Researcher: The target is VapC, a bacterial ribonuclease, and the binder is a nanobody, numbered sequentially along its chain.

Target: MFLLDTNIVSELRKIRPHGAVVAWIESVADADLHLSAVTLGEIQAGIEITRDQDVIKAVEIEVWADQASATYNVLPMDASTFRVWAKLMHRQSNTVYEDAMIAATAIVHKLTVVTRNTRDFERFNVPLFNPFGD

Starting nanobody: QVQLQESGGGLVQPGGSLRLSCAASGSISSRYIYGWYRQVPGKERELVATILPTGDTYFADSARGRFTISRGNAKNTVYLQMNNLKPEDTAVYYCWSEHVLVPNRETWGQGTQVTVSS

Computed backbone of the complex, before any changes:
């Protein structure tokens, strides 16, 4: 069972997404794919930045995010997940807050984190999968 | 990637009905948006209806109230029920799809002709 990191979701939205990532996402059963509430939050932050410069594009991304959120099971972070997050963050830089939130969600739900940035996640000792194949 | 095959087009009298079918194959996921577009020769394709994986639907103004879109539960088939057909509904109808997470990868069927004429 899989939890998508934000960089995978962002890749799939590109005009020309990486073919291996597209092929992988299409090969996975619906019940095996999960999104994190953290990822939706990161996407919304990017939408607000885009809105300052291009309102039409921001609305397009927002419609897409609404459809993804309505279609997939988006996993929230409850108190027990935040306690796991706090343990993962011990002696870590604030720059990994969001990655640690995704890792904590994966631990609580026993999921594999899907990401290109496997090195960034190694510190959290969670199962990892890189659909880029590199 | 999903592959789409339309059927059910034909000739029908004004006021009549047709049911178009679109068979989808080539993916194990039900996380696709499906829809129908139509094209009159010399004009651009125009949206008729869409259906989300959630079952939510959208209709263009020209179709609202006369057409319904549905999806088979255990089948990878999408239906467009067209009622009270008018000569201006004459067009080639295309099944359309895209994966919810991959918005720039559209898939189109080959099209099926609908002709509304007395």
């Amino acid at each position: 069972m899989f939890l998508l990191d934000t960089n995978i979701v962002s890749e799939l939205r590109k005009i020309r997404p990486h073919g291996a990532v597209v092929a992988w996402i299409e090969s996975v059963a619906d019940a095996d794919l999960h999104l994190s509430a953290v990822t939706l939050g990161e996407i919304q932050a990017g939408i607000e930045i885009t809105r300052d410069q291009d309102v039409i594009k921001a609305v397009e991304i927002e419609v897409w995010a609404d459809q993804a959120s309505a279609t997939y099971n988006v996993l929230p972070m409850d108190a027990s997940t935040f306690r796991v997050w706090a343990k993962l963050m011990h002696r870590q830089s604030n720059t990994v807050y969001e990655d640690a939130m995704i890792a904590a969600t994966a631990i609580v739900h026993k999921l594999t984190v899907v990401t290109r940035n496997t090195r960034d996640f190694e510190r959290f000792n969670v199962p990892l999968f890189n659909p880029f194949g590199d | 990637q999903v592959q789409l095959q339309e059927s059910g087009g034909g000739l029908v009298q004004p006021g009549g009905s047709l049911r178009l079918s679109c068979a989808a194959s080539g993916s194990i996921s039900s996380r696709y948006i499906y829809g129908w577009y139509r094209q009159v020769p010399g004009k651009e394709r125009e949206l008729v209806a869409t259906i989300l994986p959630t079952g939510d639907t959208y209709f263009a103004d020209s179709a609202r109230g006369r057409f319904t879109i549905s999806r088979g539960n255990a089948k990878n088939t999408v239906y467009l029920q067209m009622n009270n057909l008018k000569p201006e509904d004459t067009a080639v109808y295309y099944c359309w799809s895209e994966h919810v997470l991959v918005p720039n990868r559209e898939t189109w069927g080959q099209g099926t002709q609908v002709t509304v004429s007395s």

Where is the site?

Modeller: It spans helices and loops, with target L12, I25, W64 and Y72 offering hydrophobic surface, and E26, D30 and Q67 polar partners. All structures and binding effects here are computed, not measured. Each candidate is compared with the reference, the best design so far.

Researcher: Binder L101, in CDR3, rests against target L12, I25 and Y72. Rate L101I: helps, hurts, or neutral?

Modeller: Hurts badly, in the prediction, with no reliable placement. Isoleucine branches nearer the backbone and may fit poorly despite being similarly hydrophobic.

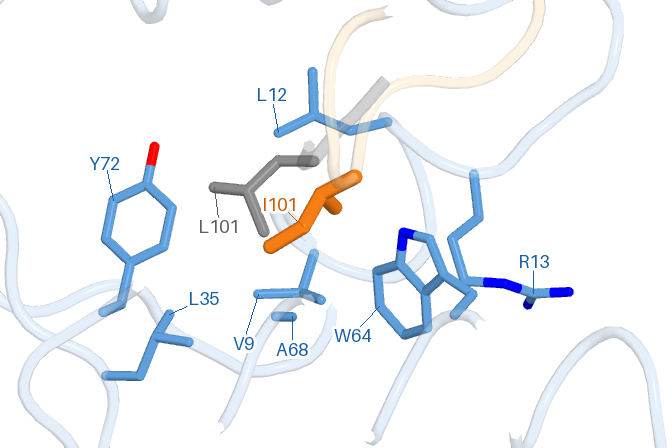
L101I overlaid on the reference pose, old side chain gray and new orange, with target L12, W64 and Y72 in blue. Dashes in these pictures mark polar contacts in a single prediction; the text counts only contacts that most of the models share.

Researcher: Binder I28, in CDR1, touches target S27, and V102 touches target L12. Briefly: I28Y plus V102K, and binding?

Modeller: Predicted to impair it severely, leaving no dependable pose. Lysine's charge may be costly on a hydrophobic surface, but either replacement could be responsible.

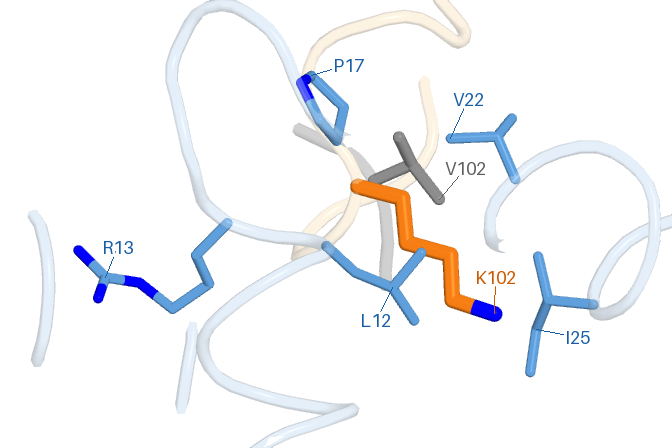
V102K overlaid on the reference pose, near target L12, V22 and I25.

Researcher: Binder S30 hydrogen-bonds to target D30, and T54, in CDR2, meets target A70. So if I introduce S30P and T54E, does binding go down?

Modeller: Yes, predicted binding drops sharply, and no convincing complex forms. Proline lacks serine's hydroxyl and backbone NH, a plausible cause, though glutamate may contribute.

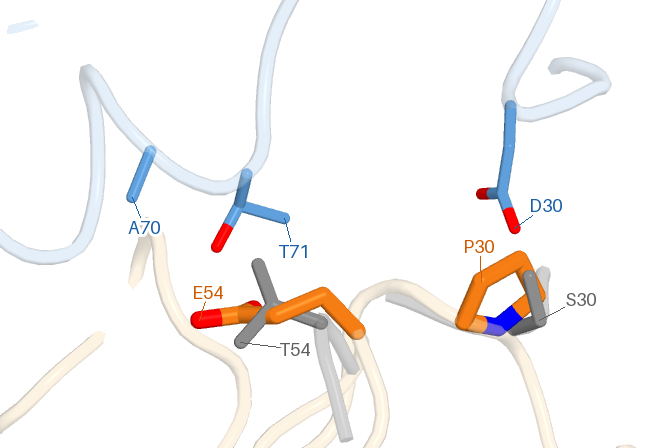
S30P and T54E with target D30, A70 and T71.

Researcher: Binder S29 also bonds to target D30, while I33 grazes target Q67. How does S29P with I33L rate?

Modeller: It hurts predicted binding. Leucine still grazes, but proline has no lasting contact. Binder R31 gains a salt bridge to target D30, apparently too little to offset lost hydrogen bonds to target D30 and E26.

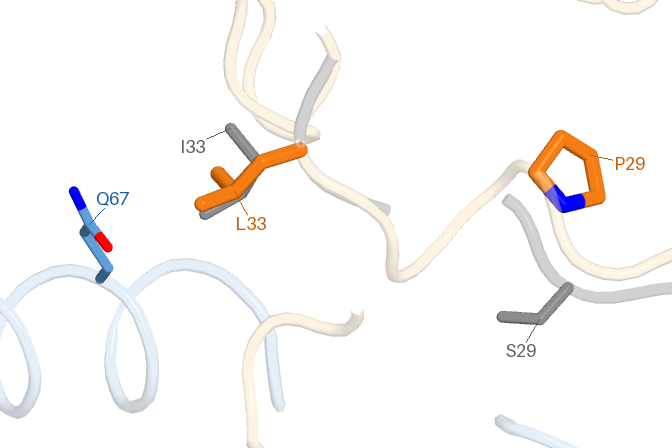
S29P and I33L near target Q67, with the old binder overlaid on the new pose.

Researcher: Binder N104 bonds to the backbone of target R13 and K14, and I28 contacts target S27. What do I28R and N104L do to binding?

Modeller: They are predicted to impair it greatly, with no trustworthy pose. Leucine's side chain cannot hydrogen-bond, but its effect is inseparable from arginine's.

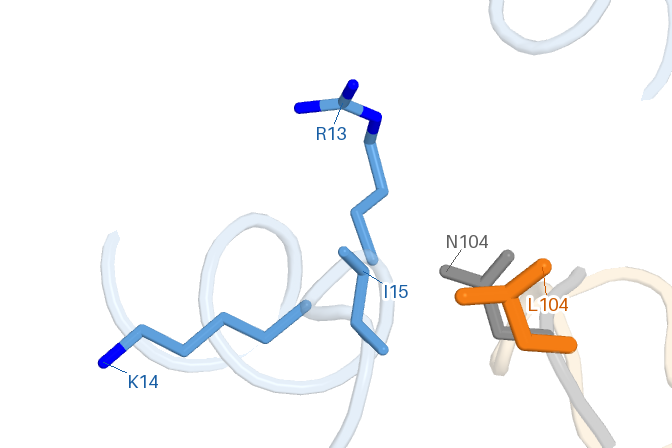
N104L overlaid on the reference pose, beside target R13, K14 and I15.

Researcher: Binder H99 brushes target I25 and Y72, and V102 sits against target L12. With H99Q and V102I, does binding go down?

Modeller: No, predicted binding goes up, and this becomes the reference. The larger I102 also reaches target V22, while Q99 skims target E26 and Y72. Binder R31 gains a salt bridge to target D30 and bonds to the target backbone. Fuller hydrophobic packing may help, though neither replacement is isolated.

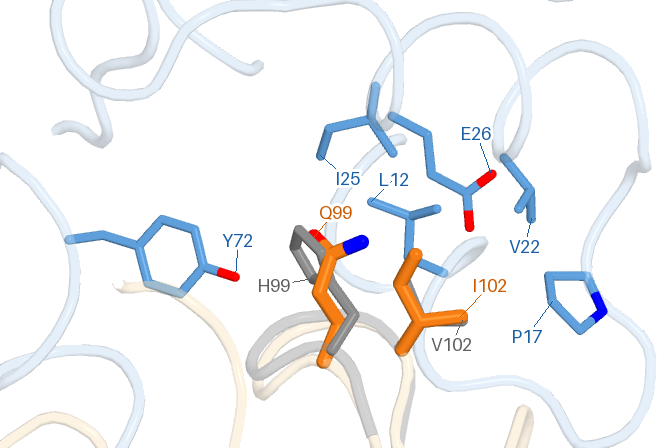
V102I and H99Q with target L12, V22, E26 and Y72.

Researcher: Binder E98, in CDR3, has no stable target partner. Rate E98R: helps, hurts, or neutral?

Modeller: Helps, by prediction, and it is carried forward. Arginine hydrogen-bonds to target Q67, probably thanks to its long reach, although some contacts elsewhere disappear.

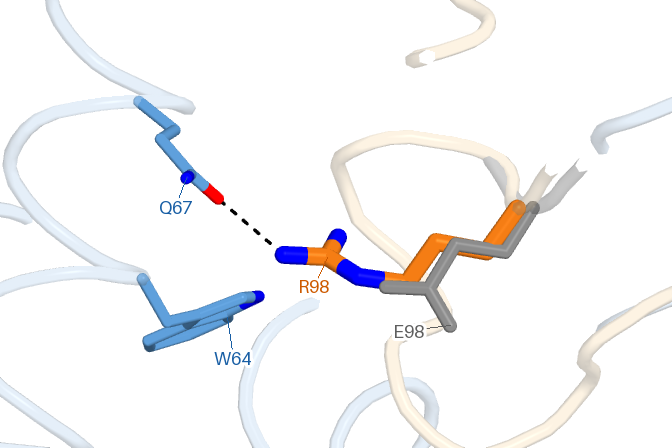
E98R with target W64 and Q67.

Researcher: Binder L101 now lies against target L12 and Y72. Briefly: L101V and binding?

Modeller: Impairs it heavily, as modelled. Valine keeps target Y72 but loses L12, suggesting it is too short to span the patch.

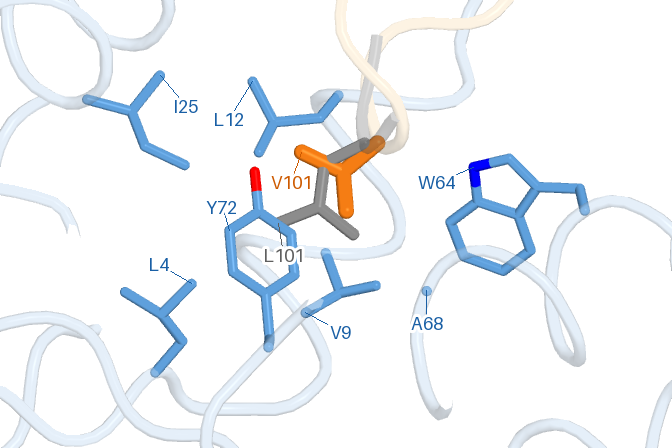
L101V with target L12, W64 and Y72.

Researcher: Binder R98 bonds to target Q67. If I introduce R98Q, does binding fall?

Modeller: Yes, it is expected to drop. Glutamine holds no consistent contact, supporting the idea that arginine's length or charge matters.

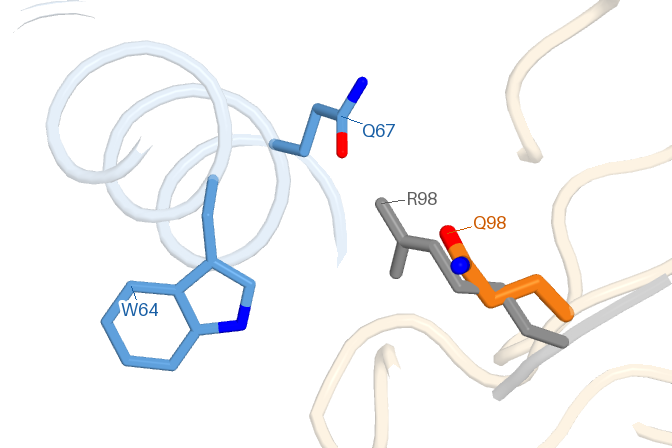
R98Q with target W64 and Q67.

Researcher: Binder Y32 lightly touches target E26, and L101 contacts target L12 and Y72. Rate Y32R with L101F.

Modeller: The pair hurts greatly in the prediction, with no settled pose. Both alter side-chain shape, and this candidate cannot separate their effects.

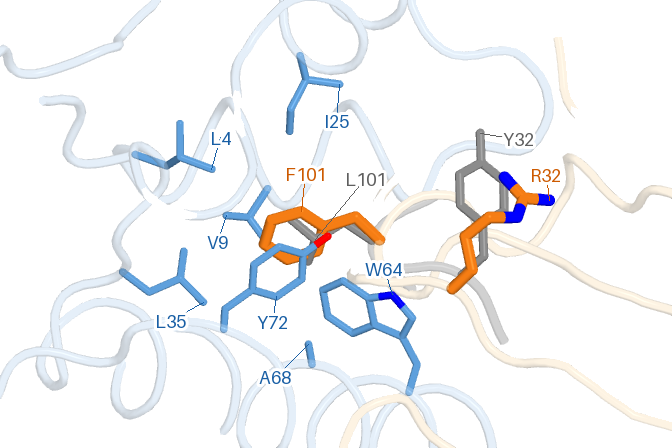
L101F and Y32R with target I25, W64 and Y72.

Researcher: And binding with L101F alone, replacing that leucine against target L12 and Y72?

Modeller: Severely impaired, as computed, again without reliable placement. Phenylalanine suffices to do the damage, perhaps because its rigid ring fits poorly where leucine sat.

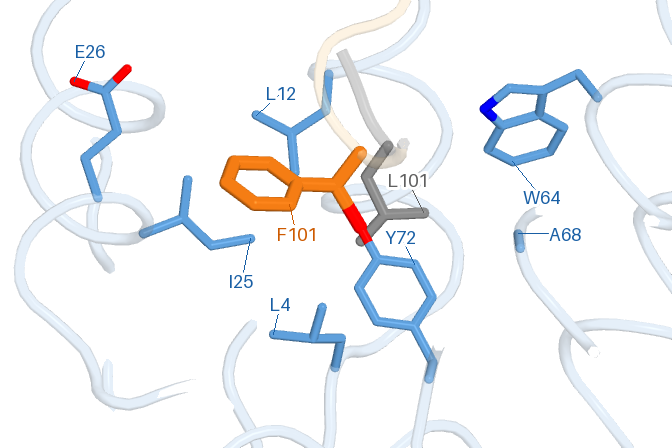
L101F with target L12, I25, W64 and Y72.

Researcher: Binder Y32 grazes target E26, and N104 bonds to the backbone of target R13 and K14. Do Y32R and N104W lower binding?

Modeller: Yes, modelled binding drops. Arginine finds no steady partner. Tryptophan preserves the bond to target R13 and packing against K14 and I15, but loses the K14 bond. Either replacement might account for it.

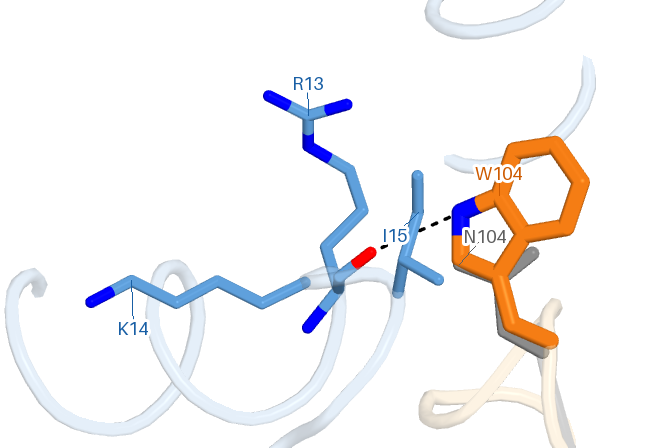
N104W with target R13, K14 and I15.

Researcher: Binder R98 bonds to target Q67, and R105 leans on target V22. Rate R98Y with R105K: helps, hurts, or neutral?

Modeller: Hurts considerably, by prediction, leaving the pose uncertain. Losing R98 is the likelier cause, given the glutamine result, though lysine may contribute.

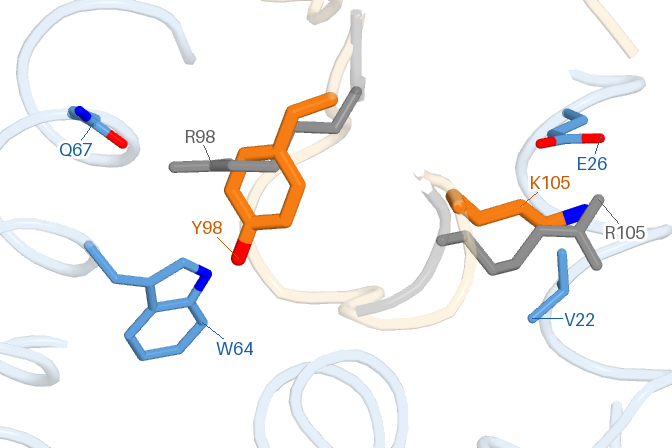
R105K and R98Y overlaid on the reference pose, with target V22, E26 and Q67.

Researcher: Binder T54 touches target A70, and N104 bonds to the target backbone. Briefly: T54V plus N104S, and binding?

Modeller: No appreciable predicted effect, so the reference stays. Valine, shaped like threonine, keeps its contact, while serine only brushes target K14, I15 and P17. Asparagine's bonds look dispensable, unless other changes compensate.

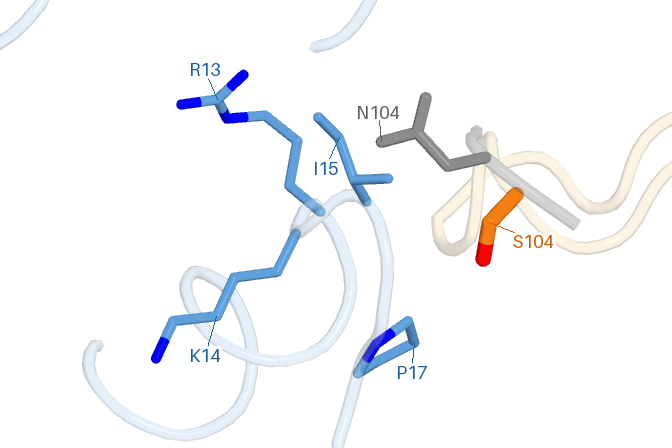
N104S with target R13, K14, I15 and P17.

Researcher: Binder N104 retains those bonds, and R105 contacts target V22. So if I introduce N104S and R105L, does binding go down?

Modeller: No, it is predicted to rise, making this the reference. Serine again makes only light contact, leucine settles against target E26, and binder Q99 gains a hydrogen bond to that glutamate. Leucine may help the loop seat, but neither replacement appears alone.

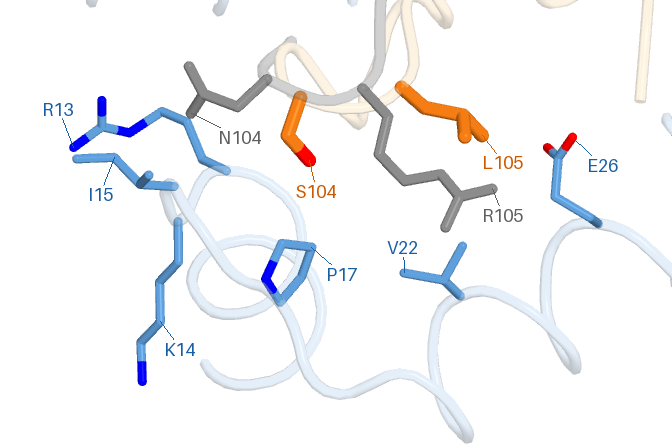
N104S and R105L with target K14, I15, V22 and E26.

Researcher: Binder L101 now contacts target W64 and Y72, with a backbone bond to W64, and L105 meets target E26. Rate L101Y with L105T.

Modeller: About neutral in the prediction, so neither is kept. Tyrosine lies against target I25, L33, T71 and Y72 and hydrogen-bonds to target D30. Threonine has no lasting contact, and binder S30 loses its bond to target D30. Gains and losses may cancel, with the hydroxyl giving tyrosine an option phenylalanine lacks.

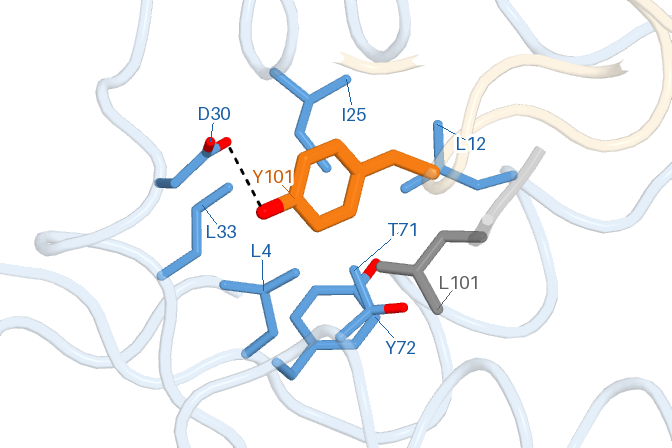
L101Y with target I25, D30, L33, T71 and Y72.

Researcher: Binder L101 touches target W64 and Y72, and P103 touches target R13 and W64. Briefly: L101F plus P103W, and binding?

Modeller: Predicted to impair it greatly. Yet phenylalanine nestles among target L4, V9, L12 and neighbouring hydrophobic residues, and tryptophan adds a backbone bond to target L12. Binder Y32 and Q99 lose bonds to target E26 and Y72, respectively, but the contacts do not readily explain so large a decline.

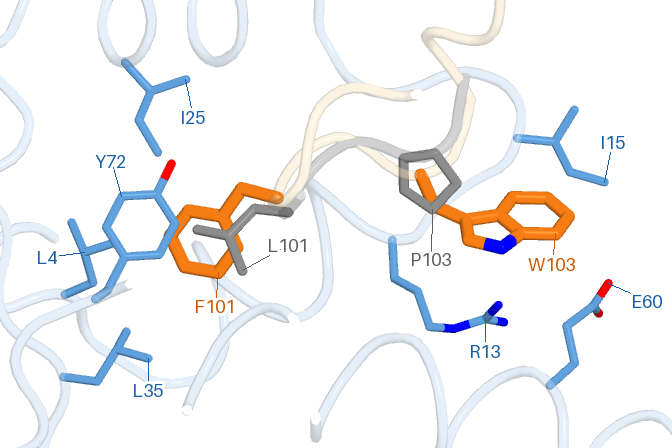
L101F and P103W with target L4, R13, I25, E60 and Y72.

Researcher: Which design is best overall?

Modeller: The one carrying E98R, H99Q, V102I, N104S and R105L. Its predicted binding is far better than the starting nanobody's, with moderate confidence in the interface.

Final nanobody: QVQLQESGGGLVQPGGSLRLSCAASGSISSRYIYGWYRQVPGKERELVATILPTGDTYFADSARGRFTISRGNAKNTVYLQMNNLKPEDTAVYYCWSRQVLIPSLETWGQGTQVTVSS

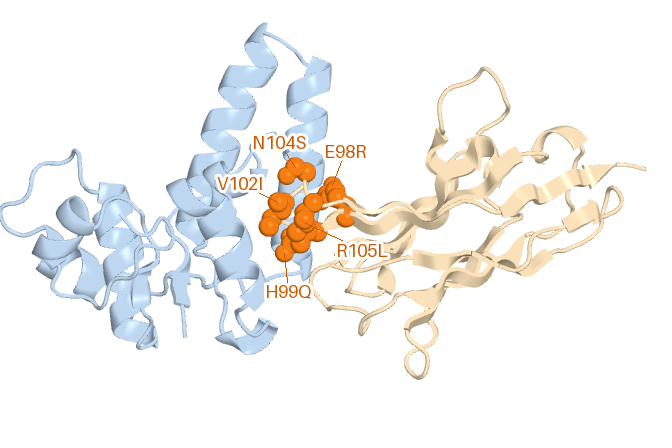
The final complex, target pale blue and binder pale orange, with side chains that differ from the start as orange spheres.

Researcher: What does this target want from a binder?

Modeller: The predictions favor a hydrophobic CDR3 stretch, binder V100, L101, I102 and P103, covering target L12, V22, W64 and Y72. Around it, they favor polar partners: binder S30 and R31 for target D30, a long arginine at 98 for target Q67, and binder Y32 and Q99 for target E26. Binder position 104 can be small, paired with leucine at 105.

They argue against isoleucine, valine or phenylalanine at binder 101, where shape seems to matter more than added contact. Prolines at binder 29 and 30 and lysine at 102 also look best avoided, though that evidence comes only from paired replacements.